Designing a minibinder against a bacterial universal stress protein

The target is a bacterial universal stress protein: MTVLLAYVPTPQGAAALETAIAEAKLRDERLVVLNGSRGDAYDDPRFAQPGQVTEVQGRLTDAGVSFDWRQEVGEDVVSAVLDAVDELTPSVLVIGLRKRSPTGKLFLGSRAQQLLLHAPCPVLAVKAS

The starting binder is: MDDSFSGEIEIKIRKDGDAWKLLVHYKFRKSSGSSPSTVEAAEAAARAIARALIELAMSLIDD

Every structure and effect here is a computer prediction, with nothing measured in the lab.

Q: Which direction does predicted binding move with the binder mutations A19T and K21I?

A: Upward, so this mutant replaces the starting design as the reference. On the binder's second strand, I21 lies against target T19 and L124, as the lysine did, while the new threonine only grazes the target. Binder R14 also gains a salt bridge to target E23. Isoleucine favors strands and plausibly suits the nonpolar L124, though the credit belongs to the pair.

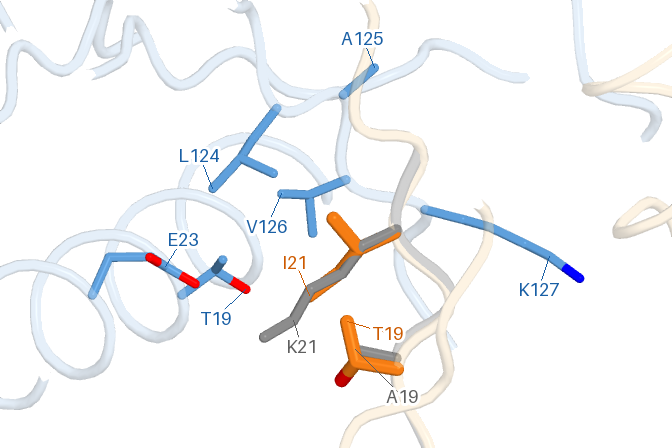
Binder K21I and A19T near target T19, L124 and K127, with old side chains gray, new ones orange and target residues blue. Here and below, any dashes link polar atoms that lie close in one sampled model; the text goes by what most predictions agree on, which may be fewer bonds.

Q: Is the D18N, I61L mutant predicted to bind more strongly or weakly than the reference?

A: More weakly. Binder loop residue 18 brushes target S129 either way. At the helix end, L61 keeps target L106 and a backbone hydrogen bond to K127, but stops packing against K127. Either that or the charge lost at 18 could matter.

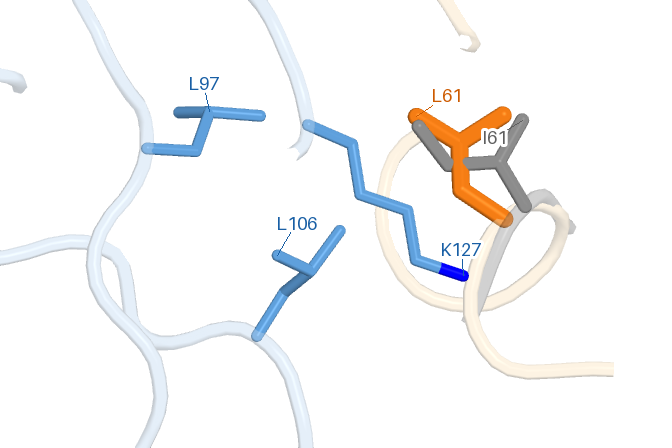
Binder I61L with target L97, L106 and K127.

Q: Do R14E and R51L compromise predicted binding?

A: No, they match the reference, which stays. The first-strand mutation removes the salt bridge to target E23. On the helix, L51 gives up a hydrogen bond to target Q113 and trades contact with L108 for L117. Neither polar link appears essential.

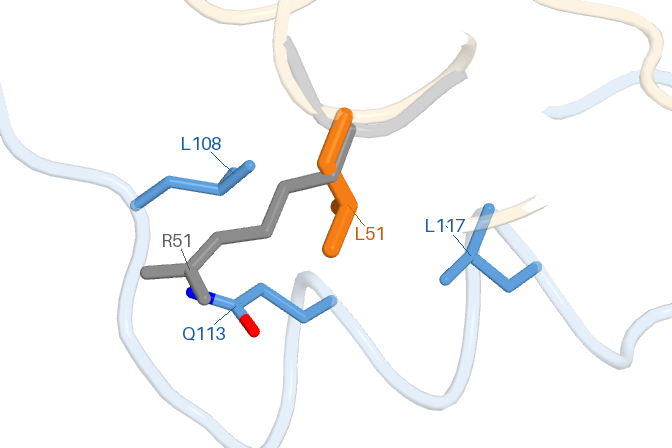
Binder R51L with target L108, Q113 and L117.

Q: Where do W20Y and M58Y take predicted binding?

A: Far downward. Y20 keeps its backbone pairing with target K127 but loses the packing. Helix residue M58 nestled among target L97, L106, F107 and L108; tyrosine loses L106 and F107 and hydrogen-bonds to the backbone of R98 and R100. A rigid, polar-tipped ring may fit this greasy patch poorly.

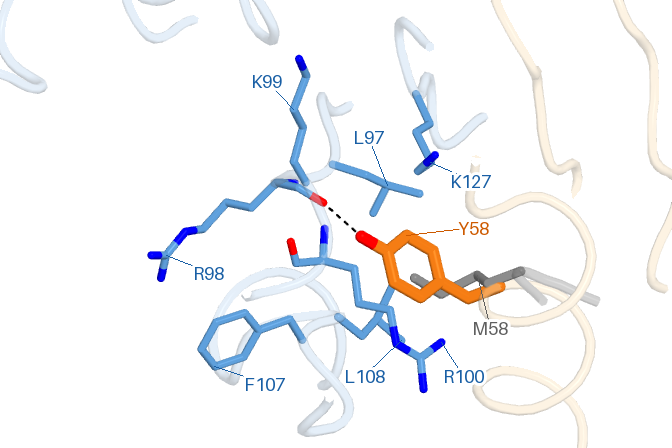
Binder M58Y with target L97, R98, R100, F107 and L108.

Q: Is the L22D, R47Y mutant a stronger or weaker binder in the prediction?

A: Much weaker, with no reliable placement on the target. Binder L22 paired its backbone with target A125, and helix residue R47 hydrogen-bonded to target L117 and H118. Aspartate is a poor strand former and might disrupt the pairing, but there are no trustworthy new contacts to check.

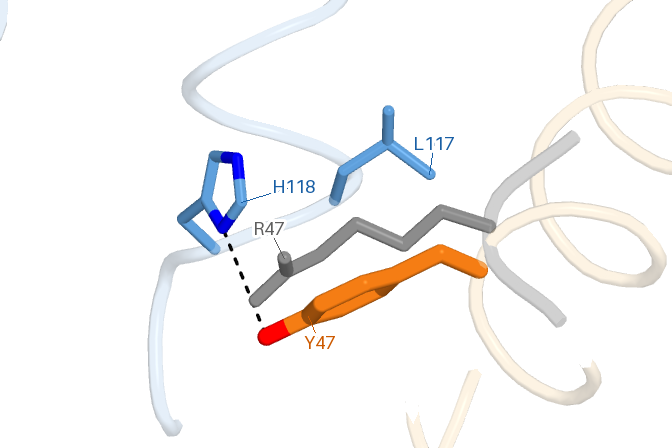
Binder R47Y with target L117 and H118.

Q: Does Y26L compromise modelled binding?

A: No, it improves it, and this mutant becomes the reference. Both side chains reach from the binder's second strand to target L117. Binder R51 now packs there too, while R47 loses that packing and its hydrogen bond to target H118. The smaller leucine may let the binder settle better around L117.

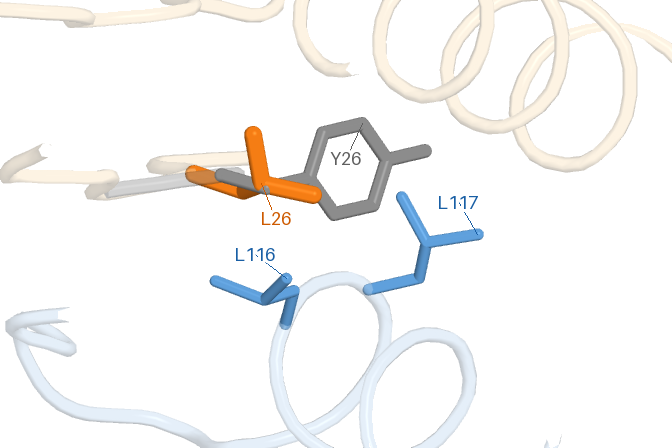
Binder Y26L with target L116 and L117.

Q: Which way does expected binding go with L22W and L23M?

A: Steeply down, and the complex cannot be modelled with confidence. In the reference, these strand residues pair with the backbone of target A125 and rest on L124, respectively. Tryptophan may be too bulky here, though the methionine could share the blame.

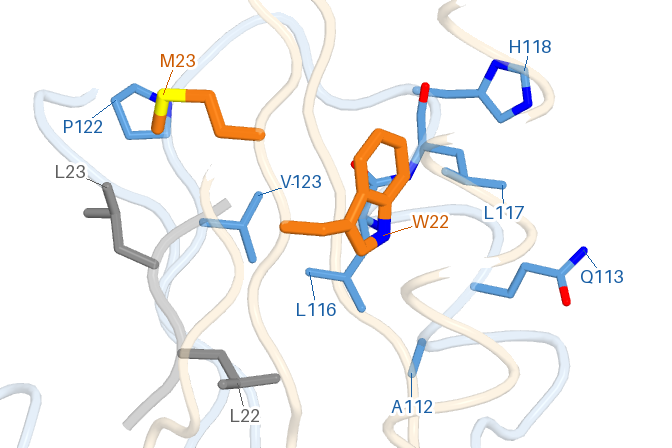
Binder L22W and L23M laid onto the reference pose, near target L116, P122 and V123.

Q: Do R51L and I61M make a stronger or weaker predicted binder?

A: Neither; the mutant is about on par, and the reference stands. L51 still lies against target Q113 and L117, without the hydrogen bond. M61 keeps target L106 but loses the packing on K127. Leucine did likewise at 61, so that loss alone is unlikely to explain the D18N, I61L result.

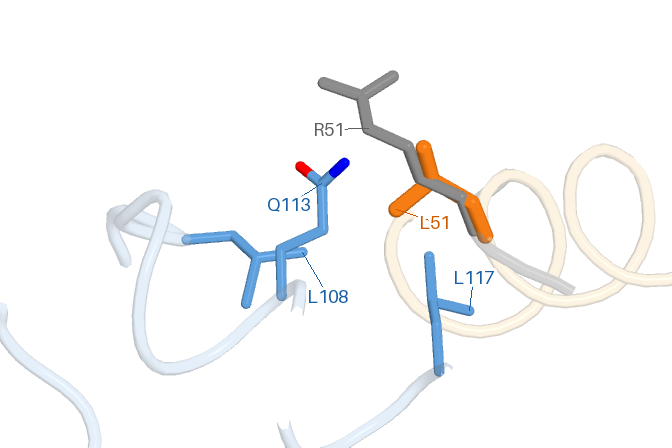
Binder R51L with target L108, Q113 and L117.

Q: Is predicted binding compromised by S35D and E55K?

A: No, it matches the reference, and neither is kept. Binder loop position 35 has no lasting contact with the target in either form. On the helix, K55 leans on target L108, which glutamate only skimmed, without evident benefit.

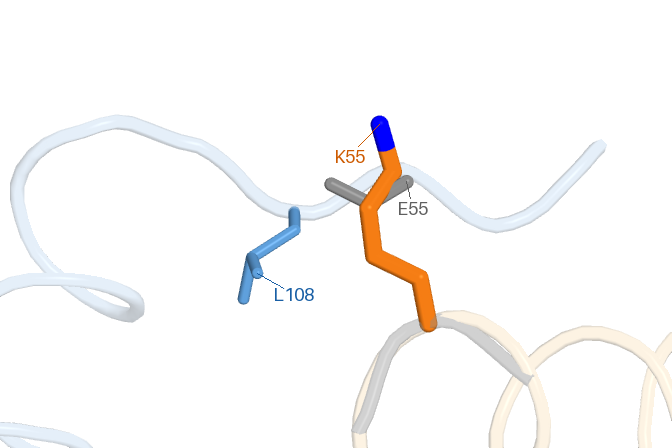
Binder E55K with target L108.

Q: In which direction do I54T and M58F move computed binding?

A: Sharply downward. Helix residue I54 packed against target L116, which the smaller, polar threonine hardly reaches. F58 retains target L97, L106 and L108 but loses F107. Both mutations thin the nonpolar contact, a likely shared cause.

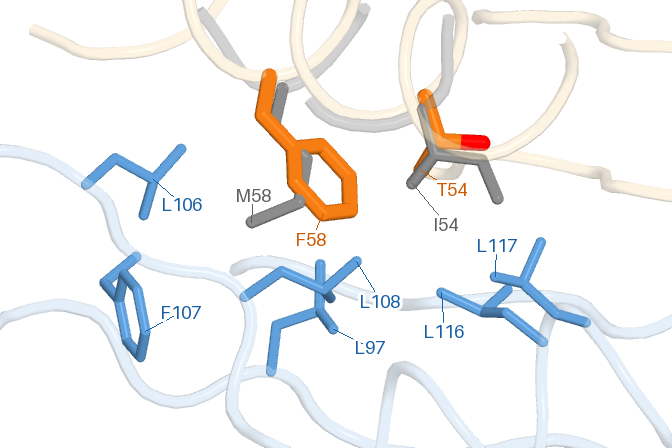
Binder I54T and M58F with target L97, L106, F107, L108 and L116.

Q: Is the D18K, I61M mutant expected to be stronger or weaker?

A: Far weaker, and no dependable pose emerges. Since I61M was tolerated beside R51L, suspicion falls on the charge reversal at binder 18. The original aspartate's faint touch on target S129 does not explain so large an effect.

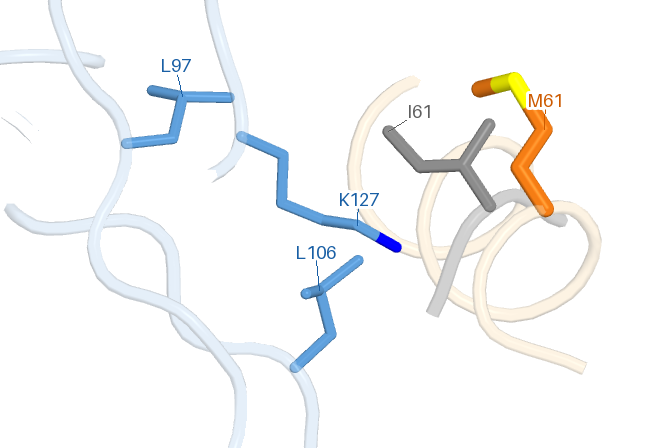
Binder I61M with target L97, L106 and K127.

Q: Do E55K and D62N compromise binding in the model?

A: Yes, severely. K55 just grazes target L108. In the binder's tail, N62 keeps the aspartate's contacts with target K105 and L106, but neighboring D63 loses its salt bridge to target K127. E55K was tolerated earlier, which points toward D62N or the combination. Negative charge may be valuable near these lysines.

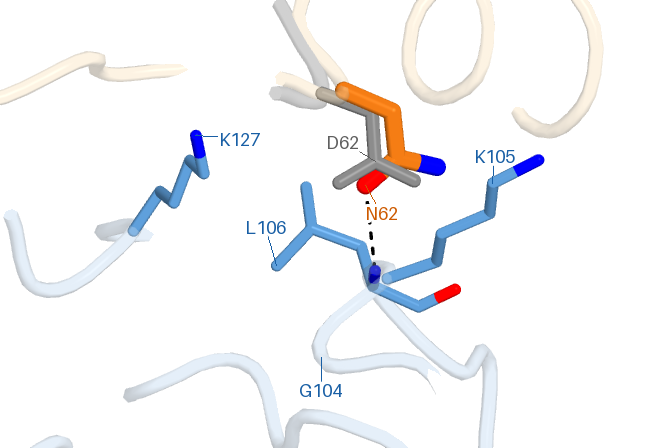
Binder D62N with target K105, L106 and K127.

Q: Which direction does predicted binding take with I21V and D62I?

A: Downward. The shorter V21 holds target L124 but no longer reaches target T19. I62 has no persistent contact, giving up target K105 and the hydrogen bond to the L106 backbone. Either loss could contribute.

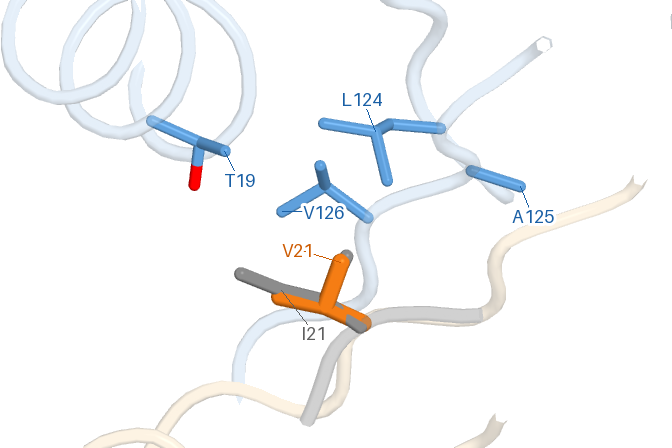
Binder I21V with target T19 and L124.

Q: Is the R47I, R51E mutant modelled as stronger or weaker?

A: Much weaker, and the binder shifts position. I47 trades target H118 and a hydrogen bond to the L117 backbone for packing on Q113, L116 and L117. E51 leaves target Q113 and L117 to hydrogen-bond with the L108 backbone. Binder I54 and M58 lose target L116 and L97, respectively, so the new contacts may come at the expense of more useful ones.

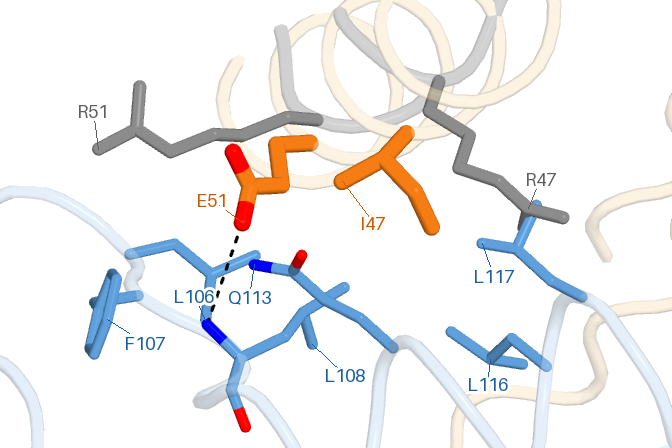
Binder R47I and R51E near target L108, Q113, L116 and L117, with the reference laid onto the new pose.

Q: Do I13V and D62N compromise expected binding?

A: Yes, heavily. Binder strand position 13 stays off the interface, while N62 keeps its packing on target L106 but loses K105 and the hydrogen bond. This again implicates D62N, although I13V could affect the binder's own fold.

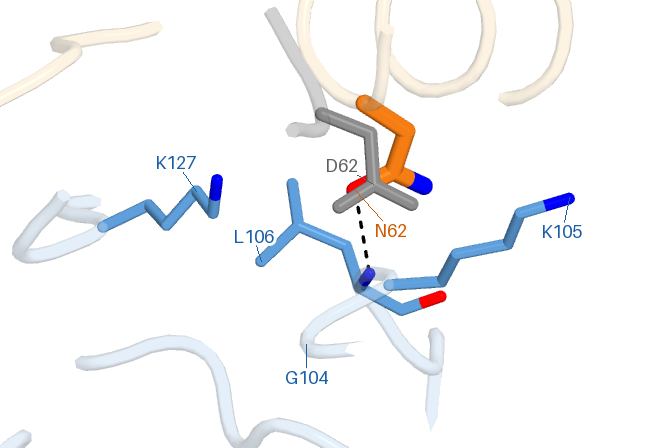
Binder D62N with target G104, K105, L106 and K127.

Q: Where does predicted binding go with M58A and D62N?

A: A long way down. Of methionine's nonpolar partners on the target, alanine reaches only L108. N62 leaves target K105 and L106 and merely brushes K127. Emptying the patch is probably costly, but the other D62N mutants fell far without M58A.

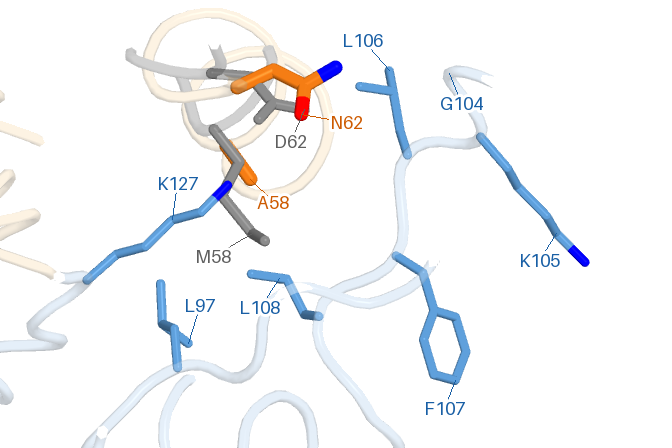
Binder M58A and D62N with target L97, K105, L106, F107 and L108.

Q: Is the D18Y, V24L mutant a stronger or weaker predicted binder?

A: Far weaker. Y18 gains backbone hydrogen bonding with target S129, and L24, like valine, touches target L116 and pairs with V123. Yet binder M58 loses target F107 and L108. The larger leucine might nudge the helix, or the missing aspartate at 18 might matter.

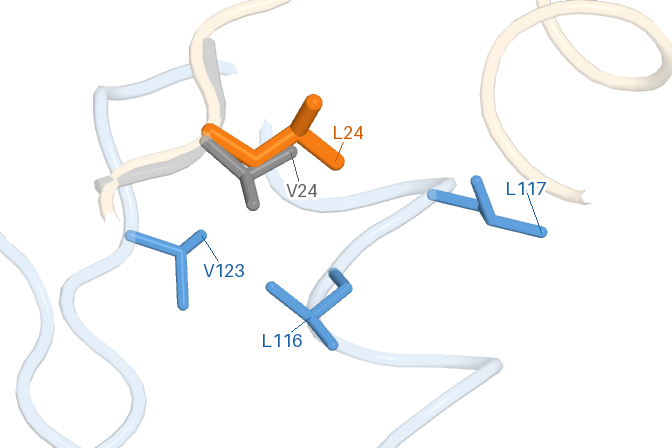
Binder V24L with target L116, L117 and V123.

The best design overall carries A19T, K21I and Y26L, and is predicted to bind better than the start, with a confidently modelled interface: MDDSFSGEIEIKIRKDGDTWILLVHLKFRKSSGSSPSTVEAAEAAARAIARALIELAMSLIDD

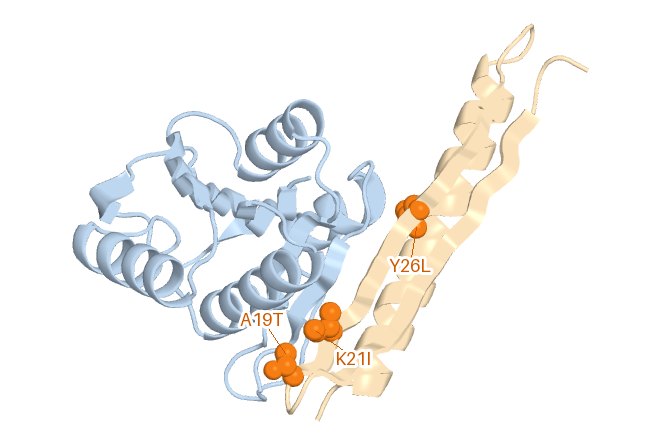
The final complex, with the target pale blue, the binder pale orange and side chains that differ from the start as orange spheres.

The predictions favor a binder strand whose backbone at W20, L22 and V24 pairs with target K127, A125 and V123. Along it, they favor medium-sized nonpolar side chains: I21 and L23 against target L124, and L26 against target L117. On the binder's helix, they favor nonpolar I54 against target L116 and flexible M58 among target L97, L106, F107 and L108. Binder R47 at target L117 and H118 seems worth keeping, as does the acidic tail, D62 and D63, beside target K105 and K127.

Binder positions 14, 35, 51, 55 and 61 tolerate at least some change. The predictions disfavor mutants with rings or alanine at 58, aspartate or tryptophan at 22, or the aspartate replaced at 18 or 62. Each of those mutations came with a partner, so these cautions are inferences from recurring patterns.